Student: What surface does this minibinder cover on its target, the CinA C-terminal domain-containing protein from the canis group?

The target sequence: MMIKNEVLEKAKICVTGLIDNNLKVIITESCTAGLMSFVISCIPGASKVLSCSFVVYSNYAKSKILGINMDMIDKYGAVSPEVSLLMATCALKASEADISISITGFAGPSNNICEKVGLVYIGYAISELESEYKKCYFQNMNRYEIQMSSVDFALDFLLYKIRQLK

The starting binder: DEDAIEGEPPDVQAVIIGDFNALIVKDFDDPDNIYNVYVWRPDPDDQRLYSFRLTGEEVRKHKRKFIREAIRENLN

Predicted structure:
Amino acid sequence: MMIKNEVLEKAKICVTGLIDNNLKVIITESCTAGLMSFVISCIPGASKVLSCSFVVYSNYAKSKILGINMDMIDKYGAVSPEVSLLMATCALKASEADISISITGFAGPSNNICEKVGLVYIGYAISELESEYKKCYFQNMNRYEIQMSSVDFALDFLLYKIRQLK
Amino acid sequence: DEDAIEGEPPDVQAVIIGDFNALIVKDFDDPDNIYNVYVWRPDPDDQRLYSFRLTGEEVRKHKRKFIREAIRENLN
């Protein structure tokens, strides 16, 4: 599947904005499995702004690599506001980045009729005290469409946050 | 510390205090604007978690102070 030109244009604007503001971003992905990091890496100059990326595809990896408490994952679920915020804040703490973005969601397909397929949370952290999340629900989409829509929205959210810093 | 914000705190916050993680979550079942606070060291070999409750005003004004106290007394 080719990456849409619209998504690449957003990534370019994000990379340019990060360079212009001397900011580094860290990206933590579950359901998108590195797709956001890859999209950003396609942009010349990305090495100046993309410090590190985590792919924490399992609950064990979220706990082991990021230090998210397993009782919190068990209590709230991996696809939740709570875990999206923890993914972002823990990754920020583990890095030299200024901005942290996380993606966790249900990309499907599911053998069960899962009302939550297409539910995605995007987490954001900029400091030890400032974090925010967005809830997305990408209905009537296949797995790749949910993954790419998640990246597309995460780029919009990142760009919005970069522009707030001006 | 410099936690003070205008208006009601967010329903969910993740914060970092020193080497510790904390999660602050509004208790929607409590009519008194109460938040559950969960604090732990990010150590995969030590899953101990300490929890306590704060009012929304305490979260808004002093969340880091209360979390630091909890760490000192229960997790260090």
């Amino acid at each position: 599947m080719m990456i849409k030109n619209e998504v690449l244009e957003k990534a370019k604007i994000c990379v340019t904005g990060l360079i212009d503001n001397n900011l580094k971003v860290i990206i933590t992905e579950s359901c998108t499995a590195g797709l956001m990091s890859f999209v950003i890496s396609c942009i010349p100059g990305a090495s100046k702004v993309l410090s590190c990326s985590f792919v924490v595809y399992s609950n064990y990896a979220k706990s082991k690599i990021l230090g998210i408490n397993m009782d919190m994952i068990d209590k709230y679920g991996a696809v939740s506001p709570e875990v999206s915020l923890l993914m972002a804040t823990c990754a920020l703490k583990a890095s030299e980045a200024d901005i942290s973005i996380s993606i966790t969601g249900f990309a499907g397909p599911s053998n069960n009729i899962c009302e939550k397929v297409g539910l995605v949370y995007i987490g954001y952290a900029i400091s030890e005290l400032e974090s925010e999340y967005k809830k997305c629900y990408f209905q009537n989409m296949n797995r790749y469409e949910i993954q790419m829509s998640s990246v597309d929205f995460a780029l919009d959210f990142l760009l919005y946050k970069i522009r707030q810093l001006k | 510390d410099e936690d003070a914000i205008e208006g009601e705190p967010p329903d969910v916050q993740a914060v970092i205090i020193g080497d510790f993680n904390a999660l602050i979550v509004k208790d929607f079942d409590d009519p008194d604007n109460i938040y559950n606070v969960y604090v732990w060291r990010p150590d995969p070999d030590d899953q101990r978690l300490y929890s306590f409750r704060l009012t929304g005003e305490e979260v808004r004004k002093h969340k880091r102070k209360f979390i630091r106290e909890a760490i000192r007394e229960n997790l260090n």

Tutor: It covers several helical segments, nearby loops and a strand, mixing hydrophobic and charged side chains. Every structure here is a computed model, and every outcome is predicted from those models, not measured.

Student: The first step puts glutamate in place of the binder's Ile16. What happens?

Tutor: Ile16, on the first strand, lies against target Thr89, Lys93 and Glu128. Predicted affinity decreases. Glutamate loses Thr89 and sits near Glu128, so charge repulsion is a likely cause.

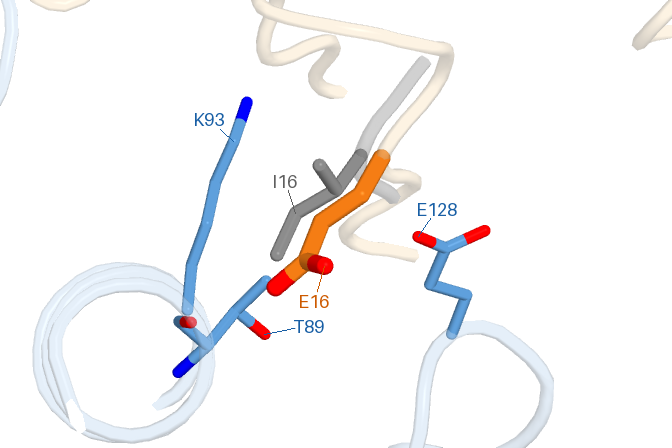
Glutamate (orange) in place of Ile16 (gray), with target Thr89, Lys93 and Glu128 in blue. These views use one predicted model apiece and draw its polar contacts as dashes; only those that persist from model to model count as bonds in the text.

Student: What about histidine in place of Leu23, with asparagine in place of Trp40?

Tutor: Leu23, on the second strand, meets target Tyr76, Glu82 and Leu86. Trp40, on the third, contacts target Asn69, Met72 and Leu86 and hydrogen-bonds to the Gly67 backbone. The predicted effect is strongly negative. No reliable binding arrangement emerges, probably because hydrophobic bulk is lost, though neither substitution is isolated.

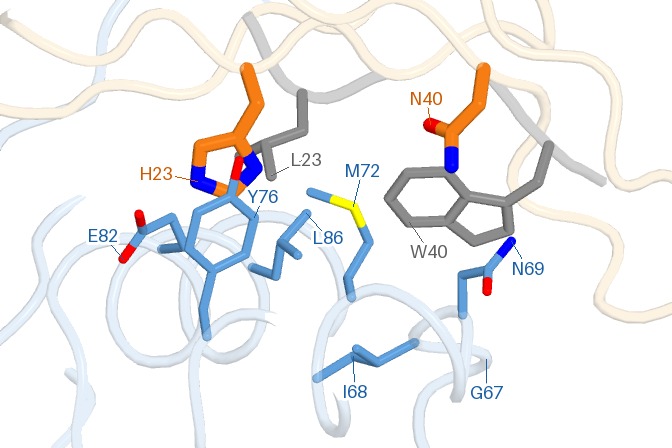
Histidine in place of Leu23 and asparagine in place of Trp40, with target Met72, Tyr76 and Leu86.

Student: And phenylalanine in place of Gln13, plus tyrosine in place of Ala22?

Tutor: These strand residues only graze the target, the former at Leu85 and Ser131, the latter at Leu86. The pair is inferior by the score. Neither ring adds real contact, and packing shifts elsewhere, with binder Val25 leaving target Tyr76. The bulk may disturb the fit.

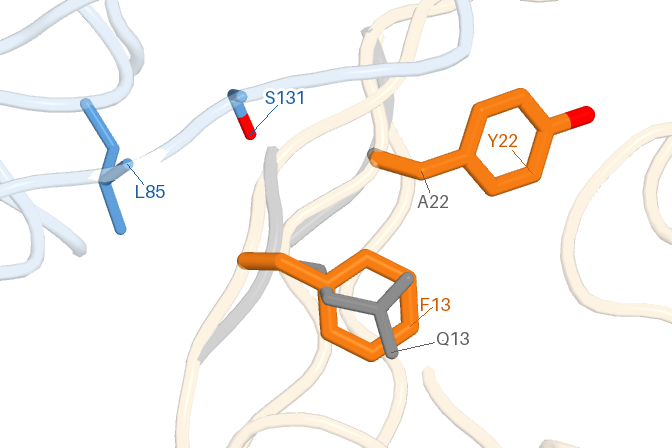
Phenylalanine in place of Gln13 and tyrosine in place of Ala22, with target Leu85 and Ser131.

Student: How do asparagines in place of Gln47 and Arg64 fare?

Tutor: Gln47, in a loop, hydrogen-bonds to target Asn69 and Met70, while Arg64, on the helix, brushes target Glu128 and Leu129. The step is predicted to be neutral and is not kept. Both hydrogen bonds disappear, suggesting that they contribute little.

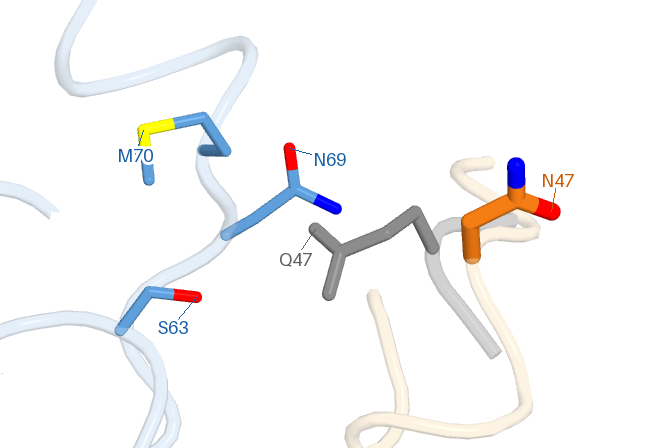
Asparagine in place of Gln47, with target Ser63, Asn69 and Met70.

Student: What follows from tyrosine in place of Phe20 and methionine in place of Val25?

Tutor: On the second strand, Phe20 hardly reaches target Lys93, and Val25 rests on target Tyr76. Predicted affinity decreases sharply. The modeled complex is too uncertain to show why.

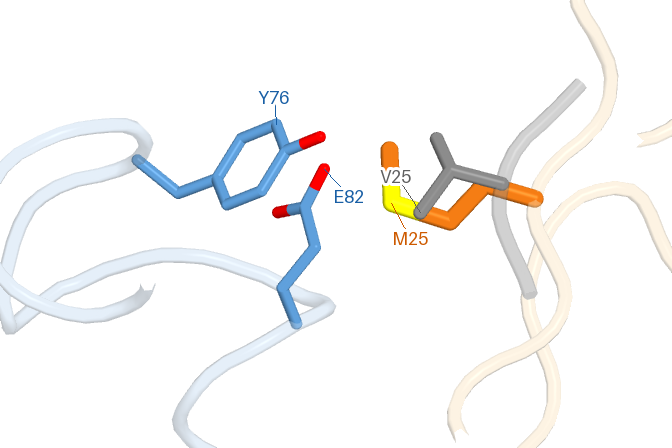
Methionine in place of Val25, with target Tyr76 and Glu82.

Student: Next, leucine in place of Val15 and aspartate in place of Arg72?

Tutor: Neither Val15, on the first strand, nor Arg72, on the helix, consistently touches the target. The pair is predicted to be beneficial, and this variant becomes the parent sequence for further steps. The new residues make no steady contact either, so the interface does not explain the gain.

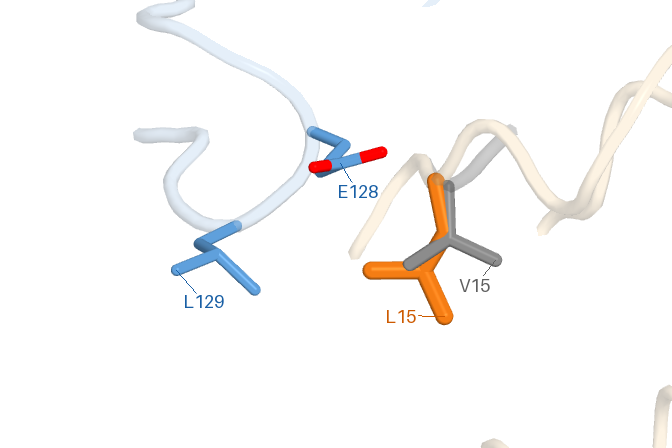
Leucine in place of Val15, with target Glu128 and Leu129.

Student: What of lysine in place of Asp19, with aspartate in place of Gln47?

Tutor: In the parent sequence, loop residue Asp19 skims target Lys93, and the Gln47 backbone bonds to target Asn69. The predicted effect is negative. Lys19 gains a backbone hydrogen bond to Lys93, while Asp47 loses the one to Asn69. That loss, or bringing two lysines together, could be responsible.

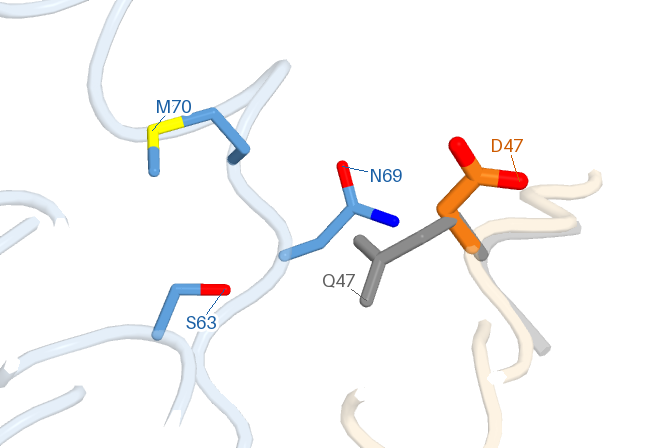
Aspartate in place of Gln47, with target Ser63, Asn69 and Met70.

Student: Suppose aspartate in place of Gln47 comes with glutamate in place of Leu23?

Tutor: Leu23 here touches target Met72, Tyr76, Glu82 and Leu86, and Gln47 has its bond to Asn69. This is predicted to be deleterious. Asp47 keeps the bond, but Glu23 loses Tyr76. A carboxylate probably suits this hydrophobic patch beside Glu82 poorly, although Asp47 may share the blame.

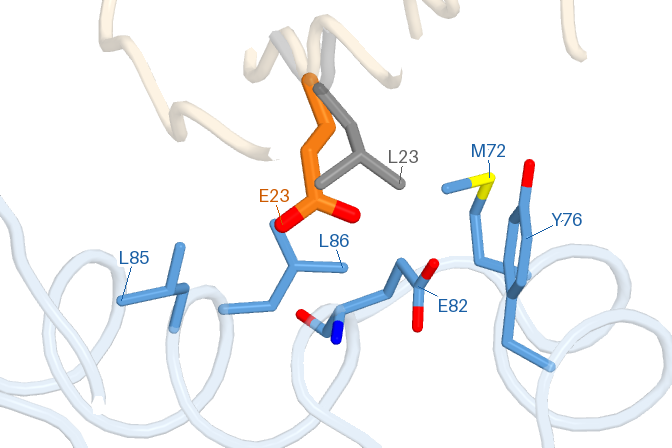
Glutamate in place of Leu23, with target Met72, Tyr76, Glu82 and Leu86.

Student: And leucine in place of Ala22, with methionine in place of Leu49?

Tutor: Ala22 grazes target Leu86, and loop residue Leu49 leans on target Asn69 and Met72. Predicted affinity is about unchanged, so the parent sequence stays. Leu22 remains peripheral and Met49 keeps only Asn69. New binder contacts with target Glu128 and Leu129 may compensate.

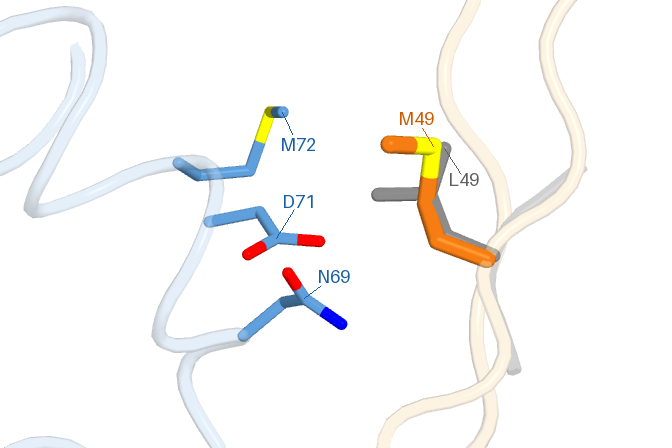
Methionine in place of Leu49, with target Asn69, Asp71 and Met72.

Student: What about leucine in place of Val25 and phenylalanine in place of Tyr38?

Tutor: Val25 contacts target Tyr76, and Tyr38, on the third strand, contacts target Met72. The variant is far inferior by the score. Both contacts survive and Leu25 adds target Glu82, but binder Leu23 loses Tyr76 and binder Leu49 loses target Asn69. Since methionine at 25 also accompanies a large drop, crowding is plausible, though the missing hydroxyl could matter too.

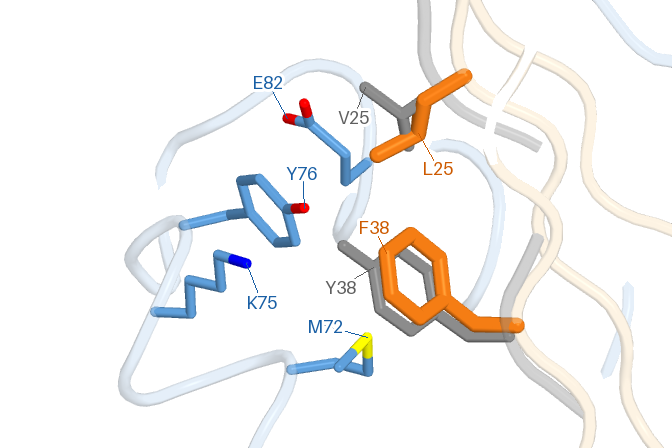
Leucine in place of Val25 and phenylalanine in place of Tyr38, with target Met72, Tyr76 and Glu82.

Student: Then valine in place of Leu15, with arginine in place of Lys63?

Tutor: Neither Leu15 nor Lys63, on the helix, has a steady target contact. Predicted affinity increases, making this the parent sequence. Both new residues touch target Leu129, Arg63 hydrogen-bonds to its backbone, and binder Ile16 gains a backbone-to-backbone bond with target Glu128. Together these probably secure that target loop.

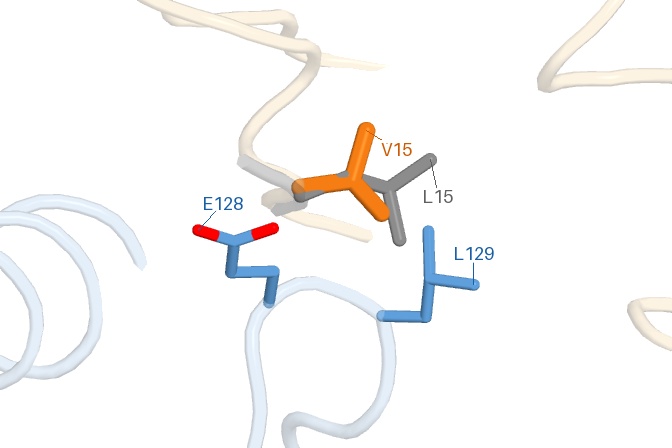
Valine in place of Leu15, with target Glu128 and Leu129.

Student: How about tyrosine in place of Val15 and phenylalanine in place of Arg63?

Tutor: Both existing residues engage target Leu129, as just described. The step is predicted to be strongly deleterious. Tyr15 still touches Leu129, but Phe63 makes no lasting contact, and the Ile16 backbone bond disappears. The rings may fit this loop badly, and phenylalanine cannot supply arginine's hydrogen bond.

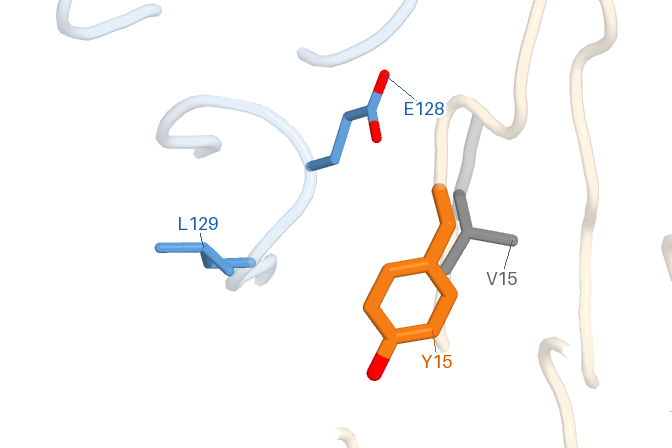
Tyrosine in place of Val15, with target Glu128 and Leu129.

Student: And leucine in place of Val15, with arginine in place of Lys61?

Tutor: Val15 rests on target Leu129, whereas Lys61, on the helix, has no steady partner. The variant is comparable by the score and is not kept. Leu15 reaches Leu129 and Arg61 stays free. Binder Arg63 loses its hold on Leu129, so that interaction may be dispensable.

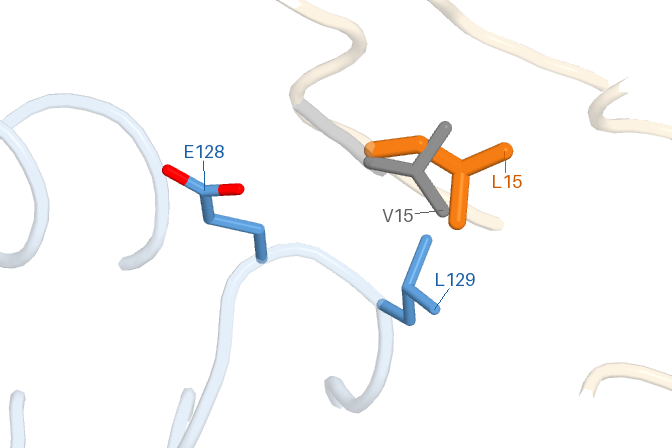
Leucine in place of Val15, with target Glu128 and Leu129.

Student: What does valine in place of Asn21 do?

Tutor: Asn21, on the second strand, hydrogen-bonds to the backbone of target Gly67. The predicted effect is positive, and the substitution joins the parent sequence. Val21 settles against target Cys90, while binder Trp40 gains target Ile68 and binder Ile16 gains target Thr89. Nonpolar packing apparently outweighs the lost bond and other lost contacts, including Val25 with target Tyr76.

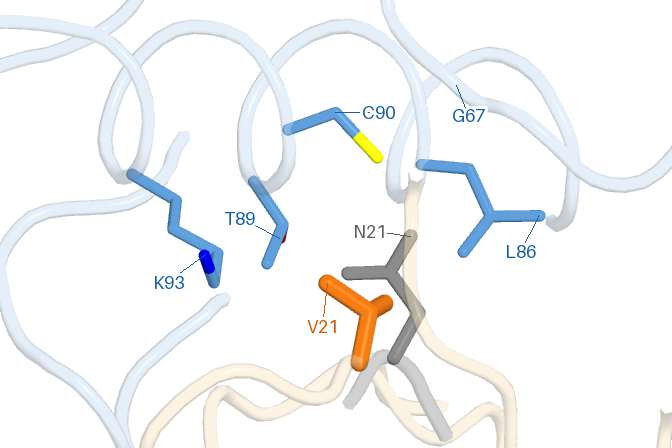
Valine in place of Asn21, with target Gly67, Thr89 and Cys90.

Student: And serine in place of Gln13?

Tutor: Gln13 lightly touches target Leu85, Leu129 and Ser131. The substitution is predicted to be neutral and is not retained. Serine still brushes Leu85 and Ser131, suggesting that glutamine's length adds little.

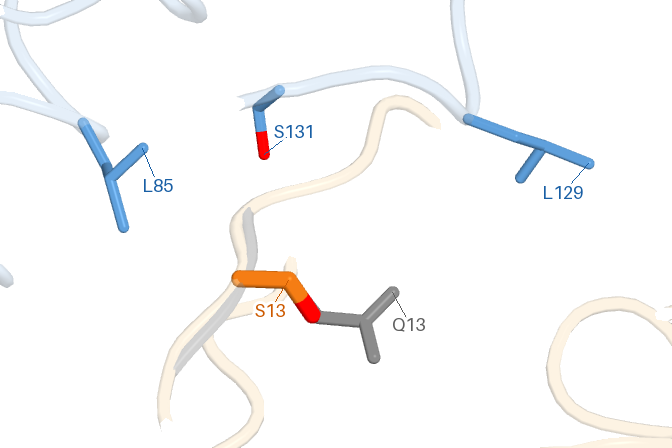
Serine in place of Gln13, with target Leu85, Leu129 and Ser131.

Student: Which design ranks highest overall?

Tutor: The one with valine in place of Asn21, arginine in place of Lys63 and aspartate in place of Arg72. It is far superior to the start by the score.

Its sequence: DEDAIEGEPPDVQAVIIGDFVALIVKDFDDPDNIYNVYVWRPDPDDQRLYSFRLTGEEVRKHRRKFIREAIDENLN

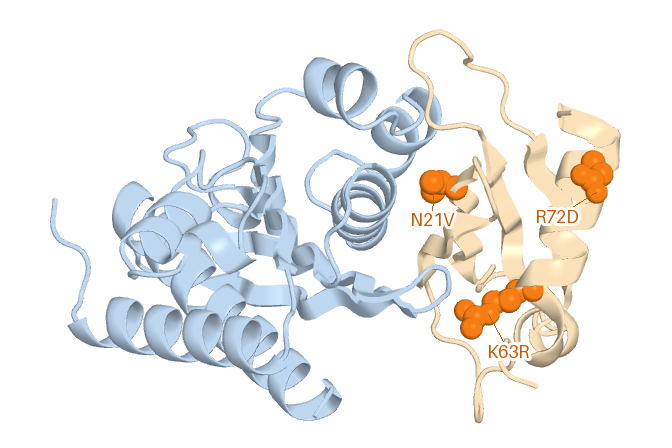
The final complex, with the target pale blue, the binder pale orange and side chains that differ from the start as orange spheres.

Student: So what does this target want from a binder?

Tutor: The predictions favor a hydrophobic strand face: Leu23 against target Tyr76 and Leu86, Trp40 against target Met72 and Leu86, and Tyr38 and Leu49 also on Met72. Single substitutions give the clearest evidence, supporting nonpolar, branched side chains at binder position 16, by target Thr89 and Lys93, and at 21, by target Cys90.

Backbone hydrogen bonds link binder Ala14 to target Ser131 and binder Ile16 to target Glu128. Nearby, the favored design sets a modest aliphatic residue at 15 and arginine at 63 against target Leu129, while its Arg64 forms a salt bridge with Glu128.

The predictions disfavor glutamate at binder position 16. Less certainly, because the substitutions come in pairs, they also disfavor polar replacements at 23 and 40, larger residues at 25, aspartate at 47, and aromatic rings at 13 and 22 or at 15 and 63.